Design review of an antibody Fv against the Escherichia coli AIDA repeat-containing protein

Target, the E. coli AIDA repeat-containing protein: INTDIVSGLQQIMANGTAEGSIINGGSQVVNEGGLAENSVLNDGGTLDVREKGSATGIQQSSQGALVATTRATRVTGTRADGVAFSIEQGAANNILLANGGVLTVESDTSSDKTQVNMGGREIVKTKATATGRTLTGGEQIVEGVANETTINDGGI

Starting Fv, with heavy (HC) and light (LC) chains each numbered sequentially: VH: EVQLVESGGGLVQPGGSLRLSCAASGYTFTDYYINWVRQAPGKGLEWVGWINTDSGRTTYAADFKRRFTFSLDTSKSTAYLQMNSLRAEDTAVYYCAKATFGGPFFGSNMDVWGQGTLVTVSS VL: DIQLTQSPSSLSASVGDRVTITCSASQDIYEYLNWYQQKPGKAPKVLIYFADFLQSGVPSRFSGSGSGTDFTLTISSLQPEDFATYYCQQSLVSPATFGQGTKVEIK

The predicted pose of the binder on its target:
Amino acid sequence: INTDIVSGLQQIMANGTAEGSIINGGSQVVNEGGLAENSVLNDGGTLDVREKGSATGIQQSSQGALVATTRATRVTGTRADGVAFSIEQGAANNILLANGGVLTVESDTSSDKTQVNMGGREIVKTKATATGRTLTGGEQIVEGVANETTINDGGI
Amino acid sequence: EVQLVESGGGLVQPGGSLRLSCAASGYTFTDYYINWVRQAPGKGLEWVGWINTDSGRTTYAADFKRRFTFSLDTSKSTAYLQMNSLRAEDTAVYYCAKATFGGPFFGSNMDVWGQGTLVTVSS
Amino acid sequence: DIQLTQSPSSLSASVGDRVTITCSASQDIYEYLNWYQQKPGKAPKVLIYFADFLQSGVPSRFSGSGSGTDFTLTISSLQPEDFATYYCQQSLVSPATFGQGTKVEIK
Repeated sequence: INTDIVSGLQQIMANGTAEGSIINGGSQVVNEGGLAENSVLNDGGTLDVREKGSATGIQQSSQGALVATTRATRVTGTRADGVAFSIEQGAANNILLANGGVLTVESDTSSDKTQVNMGGREIVKTKATATGRTLTGGEQIVEGVANETTINDGGI
Repeated sequence: EVQLVESGGGLVQPGGSLRLSCAASGYTFTDYYINWVRQAPGKGLEWVGWINTDSGRTTYAADFKRRFTFSLDTSKSTAYLQMNSLRAEDTAVYYCAKATFGGPFFGSNMDVWGQGTLVTVSS
Repeated sequence: DIQLTQSPSSLSASVGDRVTITCSASQDIYEYLNWYQQKPGKAPKVLIYFADFLQSGVPSRFSGSGSGTDFTLTISSLQPEDFATYYCQQSLVSPATFGQGTKVEIK
């Protein structure tokens, strides 16, 4: 049941489930209708949750690359600093983006308190709203609305 | 300025050996993988493999596993490619290239390349 | 291994033309595709990564699009310095693989 992904790819398809994957430099991709439970996203690894995919119980290291969209069914977990994060019902909260991580905030959806570090990127589509972001060496691309952004050392 | 400089190319006879160097500067060497890519004259790009500059862990494309070895001298910010049992088809320009992020794939690319060093395998 | 096939293999174009190059992957690679430019005697230079993100310092006339198996590099108005060979490269799985290249020549 537990999978150690060092340099390869695990694809979780519709109705597929993976439990307790350890992502150490490889990648886990959760497609529509797929479910990843309790994945450990370590530095150098990537967890990509596609539209209508689900990943719950994620343990994210500070340099683990999370790739996600507000149209994912559910993305939940805990950052290395203990902060809980979520994407549910088109609302993203406290997402950490680093080292190739990307959050796409789709039209008519929102994000709140996204932390965008070096190598991270938040993309805010037209008619989407991002509020309370912190940029620390990271990047944002805004086609919609961005409010209450805090820019720290190296943010753009 | 981030730079990679290859050296050590030259003319070598079939069956011979050669060691290439890739000297890096302008960034923290151990933060990013080094890729090796070659290009035969008039041909396209072929990935040879990469090395994790922090751990020393290596991955080779299947065709190179037995004859090519990567290594590091982190005190000199330098990666090496040891080539043994060289054949005419190994004639190519050899590049080293820095990965963009801390891992070799998934949003990563080769953002800084050296100028390349020519290896010619000929009688 | 993931095979990438570029089309066309070569083309001739005039300064100011819109140029489109395609790359087809043998399996779904999502958005994990990069584009490189290589001029004769020089190392490749990354233009586009993650299918459609422009590398810093690359002119805005270059753009990328696509996902899944079909990808496109577009040069909106060809300039004299754009005559080069262009390669796609997948970044999903080891081994990294490149397309065979598309040579853009002066008409």

None of these binders has been made or assayed, and all structures and binding outcomes are computed.

1. The first candidate combines HC F101->I, LC E31->G and LC Y49->F. In the starting design, HC F101 in CDR-H3 rests on target N99, G100 and G119, LC E31 in CDR-L1 forms a salt bridge with target R50, and framework residue LC Y49 lies against target R121 and hydrogen-bonds to it. Computed binding goes down sharply, so the start remains the running best. The candidate cannot be placed reliably on the target. Removing a ring, a charge and a hydroxyl may weaken separate anchors at once, but no single swap can be blamed.

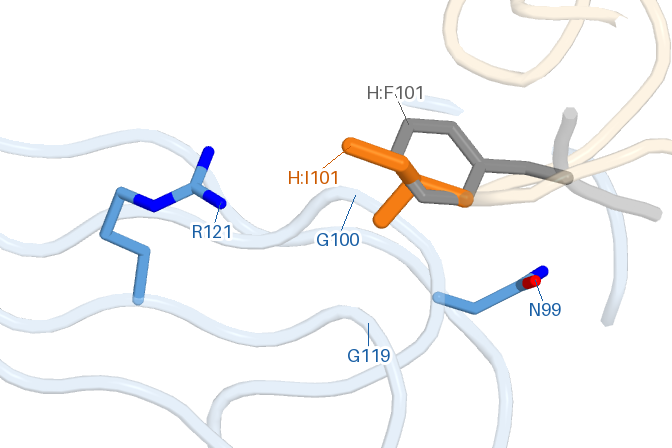
HC F101->I near target N99, G100, G119 and R121, with the old side chain gray, the new one orange and target residues blue. Throughout, dashed lines are the polar contacts of just the one model drawn; the text goes by what most predictions agree on, which may be fewer bonds.

2. HC G102->F puts a ring on a CDR-H3 position whose backbone hydrogen-bonds to target N99. The swap is predicted to stabilize the complex greatly, and this candidate becomes the running best. HC F102 keeps the backbone bond and also packs against target N99. The pose shifts, bringing LC F50 onto target V102 and taking LC F53 off target I141. The ring probably buries surface that glycine leaves open, and replacing glycine may also stiffen the loop.

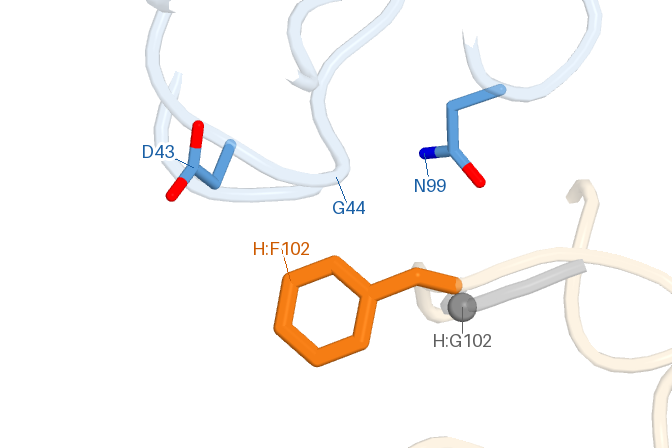
HC G102->F beside target D43, G44 and N99.

3. LC F50->W enlarges the CDR-L2 ring that now touches target V102. This candidate is predicted to bind worse and is set aside. The tryptophan meets target V67 instead, the pose moves, and HC P104 gains contact with target G44. The indole may be too bulky for the place that phenylalanine occupies.

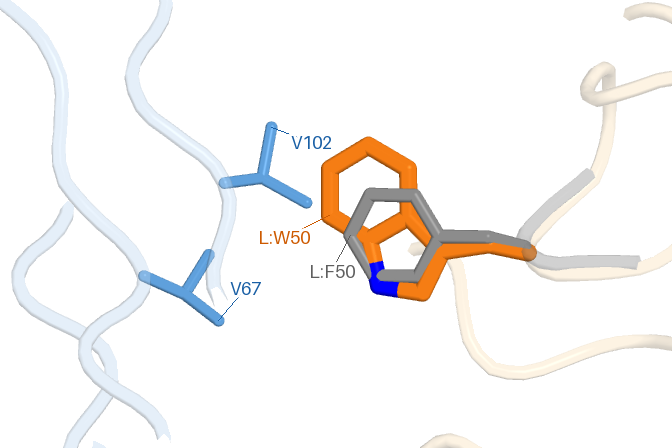
LC F50->W with target V67 and V102.

4. HC F105->N replaces a CDR-H3 ring lying on target S7 and G8 with a small amide. Computed binding is essentially unchanged, and the running best keeps its phenylalanine. The asparagine hydrogen-bonds to target T46, which suggests that a polar contact roughly makes up for the lost packing.

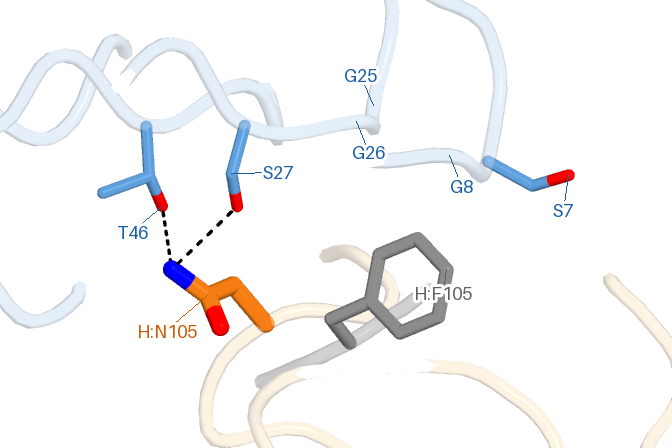
HC F105->N among target S7, G8, G25, G26, S27 and T46.

5. HC F101->M, HC F102->Y and HC F105->V come together in CDR-H3. In the running best, HC F101 covers target N99 and G100, HC F102 holds target N99 by packing and a backbone bond, and HC F105 lies on target S7 and G8. The combination is inferior by the score and is dropped. In a shifted pose, the methionine and tyrosine preserve the old contacts, with the methionine adding target G119, while the valine only grazes target G44 and T46. Lost packing at HC 105 is a plausible cost, though the swaps cannot be separated.

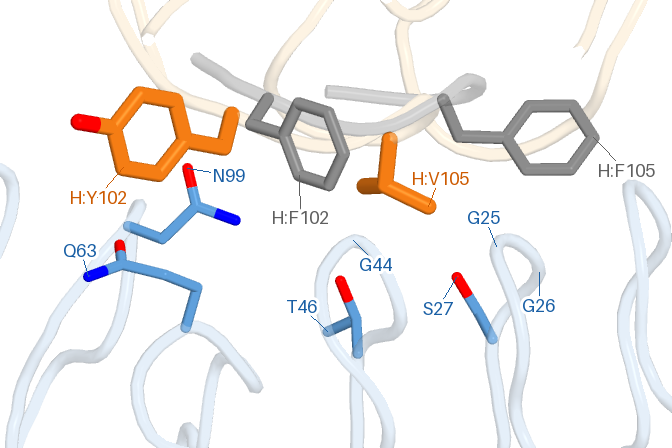
HC F102->Y and HC F105->V near target G25, G44, T46, Q63 and N99.

6. HC F101->K puts a flexible, charged side chain where the ring meets target N99 and G100. The swap is predicted to impair binding and is not kept. Lysine reaches both residues and adds a hydrogen bond to target T46, but LC F50 leaves target V102. The new bond probably does not repay the loss of a flat ring and the partial burial of a charge.

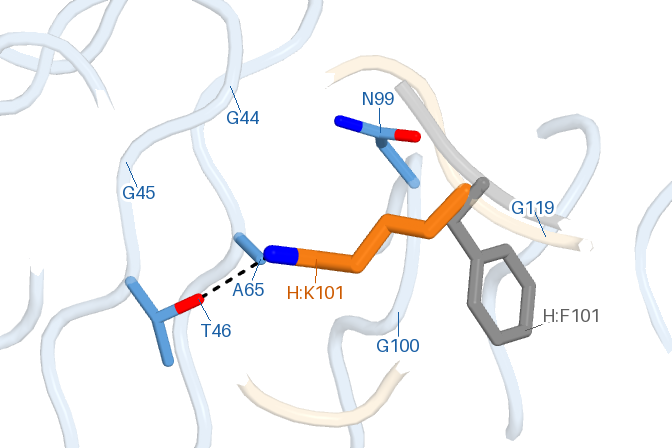
HC F101->K with target T46, N99, G100 and their neighbors.

7. HC P104->M, HC F105->N and HC F106->L rewrite a stretch of CDR-H3. Beforehand, HC P104 touches target G25, HC F105 touches target S7 and G8, and HC F106 touches target T46. Computed binding goes up, and all three swaps enter the running best. HC M104 lies against target S7, and HC N105 hydrogen-bonds to target T46 and the backbone of target N99. HC L106 contacts target S27 and T46, bonding to the latter through its own backbone. Slimmer side chains may let the loop settle onto this polar surface. Since HC F105->N alone is neutral, the gain appears to need at least one of its neighboring swaps.

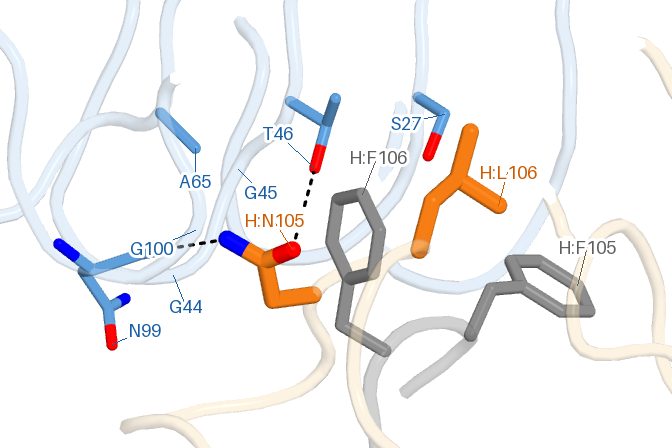
HC F105->N and HC F106->L near target S27, T46 and N99, with the old binder laid onto the new pose.

8. LC Y30->Q changes a CDR-L1 tyrosine that hydrogen-bonds to target Q11 and N31 and packs against target V29, N31 and R50. The candidate is predicted to bind far worse, so the tyrosine stays. No dependable pose emerges. Glutamine can form hydrogen bonds, but it likely cannot replace a broad ring that covers this patch while holding a hydroxyl in position.

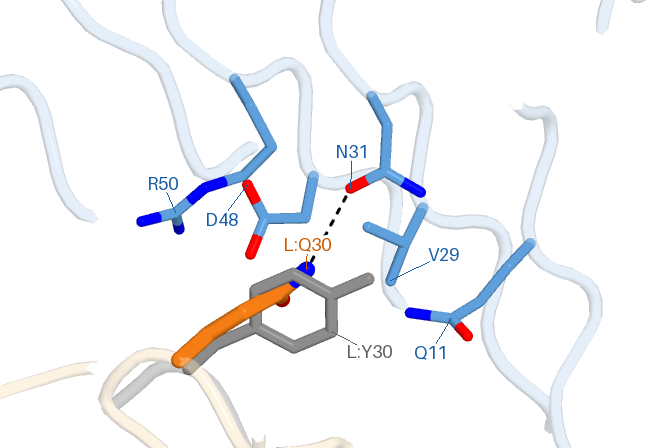
LC Y30->Q with target Q11, V29, N31, D48 and R50.

9. HC A99->N alters a residue at the base of CDR-H3 that has no consistent contact with the target. The swap is predicted to improve binding and joins the running best. The asparagine makes no lasting contact either, but HC L106 gains packing against target L9. An indirect effect on loop shape is possible, although the contacts do not establish the cause.

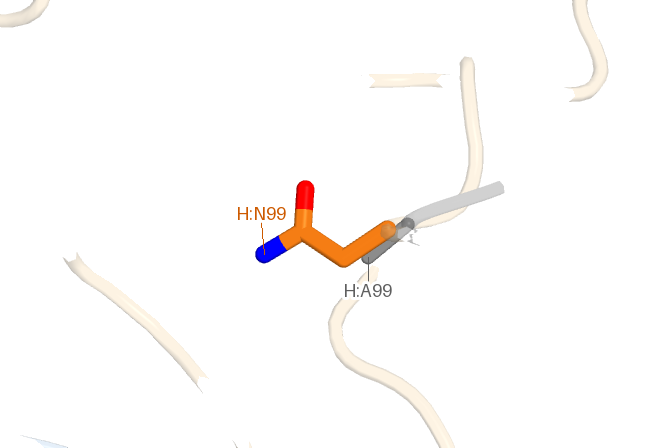
HC A99->N, with no target residue close enough to be drawn.

10. LC Y49->T shortens a framework residue that by now only brushes target R121. Computed binding goes down, leaving the running best as it is. Threonine makes similarly faint contact, and the changes appear in CDR-H3. HC N105 loses its packing and backbone-to-backbone bond with target G25 and bonds to the backbone of target N99, HC L106 trades target G8 for S27, and HC F101 gains target G119. The local contacts do not explain the decline, so the tyrosine may help support the neighboring loop.

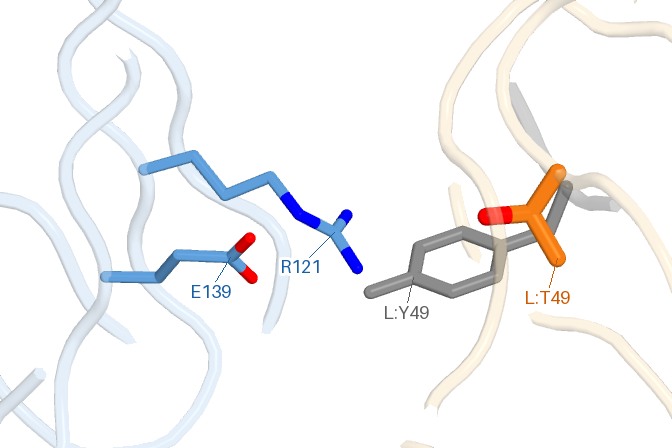
LC Y49->T beside target R121 and E139.

11. LC Y32->H replaces the CDR-L1 tyrosine that hydrogen-bonds to target D48. This is predicted to destabilize the complex severely and is not carried forward. Histidine still bonds to target D48, but the pose shifts. HC F101 gains target G119, while HC N105 loses its packing and backbone pairing with target G25 and HC L106 leaves target G8. Reaching the aspartate with a shorter side chain may pull the rest of the interface out of register.

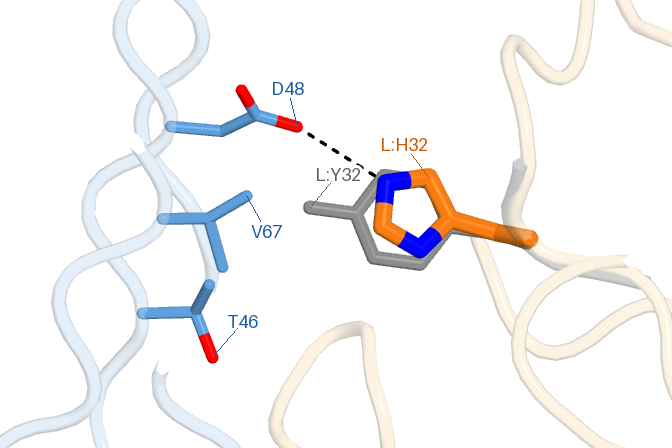
LC Y32->H with target T46, D48 and V67.

12. HC F101->L exchanges the ring over target N99 and G100 for a branched hydrophobic side chain. By the score it is inferior, and phenylalanine is retained. Leucine touches the same residues, but the loop rearranges. HC M104 gains target S7 and G25, HC N105 moves its backbone pairing from target G25 to G44, and HC L106 loses target G8. Hydrophobicity alone seems insufficient, perhaps because a flat ring lies better on the exposed backbone around a glycine.

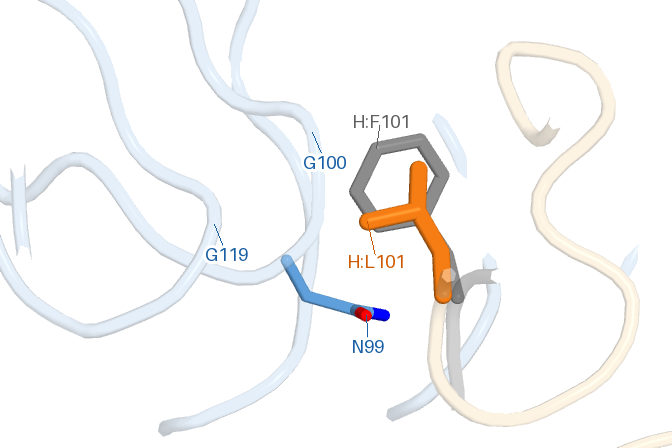
HC F101->L over target N99, G100 and G119.

13. This candidate carries HC N105->T, LC Y32->V and LC D52->F. HC N105 sits against target G25 and hydrogen-bonds to the backbone of target S7 and G25, LC Y32 bonds to target D48, and LC D52 in CDR-L2 has no regular target partner. Computed binding falls steeply, and none of the swaps is kept. The pose is too uncertain to assign contacts. Valine cannot supply the tyrosine's hydrogen bond, and threonine lacks the amide's reach, but each swap's share is unknown.

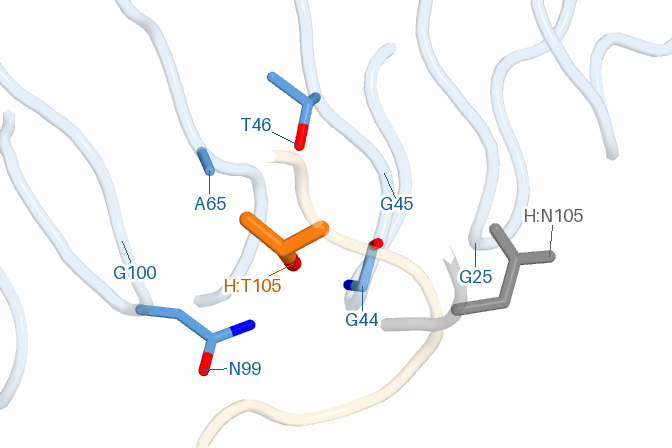
HC N105->T near target G25, G44, T46 and N99, with the variant laid onto the earlier design's pose.

14. HC M104->P restores the original proline where methionine now contacts target G44. The reversion is predicted to impair binding, so methionine stays. Proline touches target G25 and G44, and HC F101 gains target G119. HC N105 gives up its packing and backbone pairing with target G25 for bonds to target T46 and N99, and HC L106 loses target G8. This isolates a benefit of methionine in the current loop, possibly because proline restricts the backbone next to HC N105.

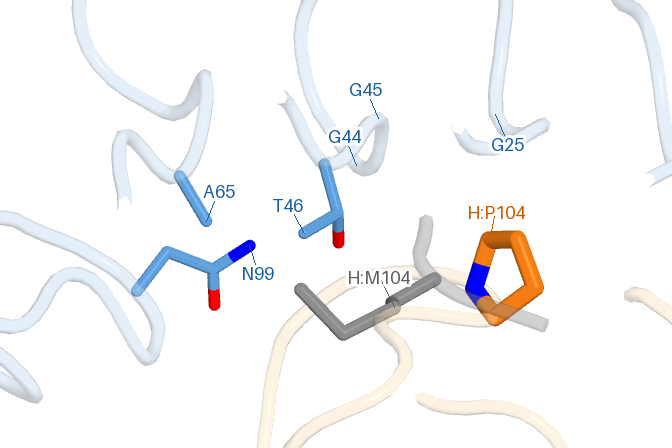
HC M104->P near target G25, G44, T46 and N99.

15. HC F101->K returns in the remodelled loop, where the ring still rests on target N99 and G100. The candidate is predicted to bind much worse and is discarded. Lysine keeps those contacts, this time without a bond to target T46. HC N105 no longer packs against target G25, and LC F50 again leaves target V102. LC E31 moves away from the like charge of target D48, but any relief is apparently outweighed. As with leucine, the likely lesson is that this site favors a ring.

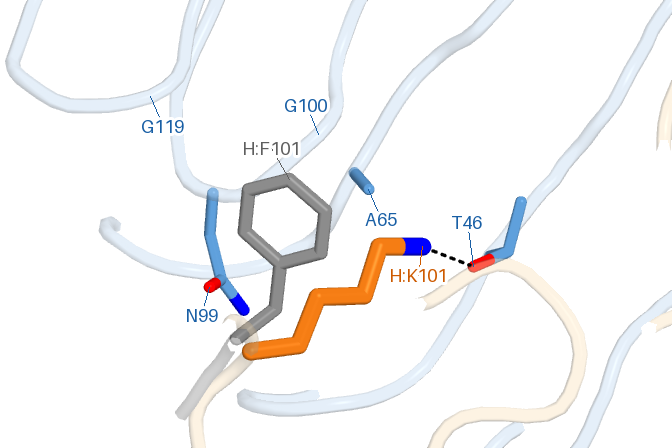
HC F101->K with target T46, A65, N99, G100 and G119.

The best design overall is candidate 9: VH: EVQLVESGGGLVQPGGSLRLSCAASGYTFTDYYINWVRQAPGKGLEWVGWINTDSGRTTYAADFKRRFTFSLDTSKSTAYLQMNSLRAEDTAVYYCAKNTFFGMNLGSNMDVWGQGTLVTVSS VL: DIQLTQSPSSLSASVGDRVTITCSASQDIYEYLNWYQQKPGKAPKVLIYFADFLQSGVPSRFSGSGSGTDFTLTISSLQPEDFATYYCQQSLVSPATFGQGTKVEIK

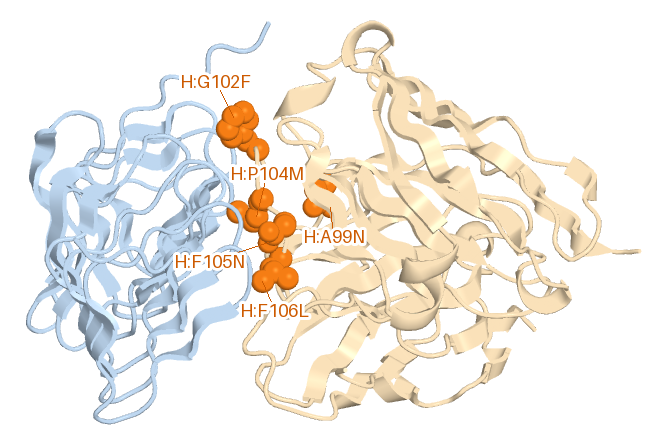
The whole final complex, with the target pale blue, the binder pale orange and side chains that differ from the start as orange spheres.

This design carries HC A99->N, G102->F, P104->M, F105->N and F106->L, all in CDR-H3, with the LC unchanged. It is predicted to bind far better than the start, and its interface is modelled with confidence.

In CDR-H3, the predictions favor phenylalanine at HC 101, over target N99 and G100, and at HC 102, which in the final pose packs against target D43 and Q63 while its backbone bonds to target N99. Further along, they favor methionine at HC 104 on target G44, and asparagine at HC 99, probably as indirect support. HC N105 bonds to the backbone of target S7 and G25, and HC L106 covers target G8 and L9, although neither swap is shown to help on its own.

On the LC, they favor tyrosine at 30 for the patch around target Q11, V29 and N31, and at 32 for target D48. Phenylalanine is preferred at LC 50 against target V102, and tyrosine at LC 49 despite its scant contact. The modelled interface also includes the salt bridge from LC E31 to target R50, LC F53 on target V102, R121 and I123, and LC L92 and V93 on target L9, none of them probed individually.

The predictions argue against lysine or leucine at HC 101, proline at HC 104 in the final loop, tryptophan at LC 50, and smaller replacements for the LC tyrosines at 30, 32 and 49. Several such swaps keep their local contacts yet lower computed binding, so it is worth checking whether CDR-H3 also stays seated on target G8 and G25.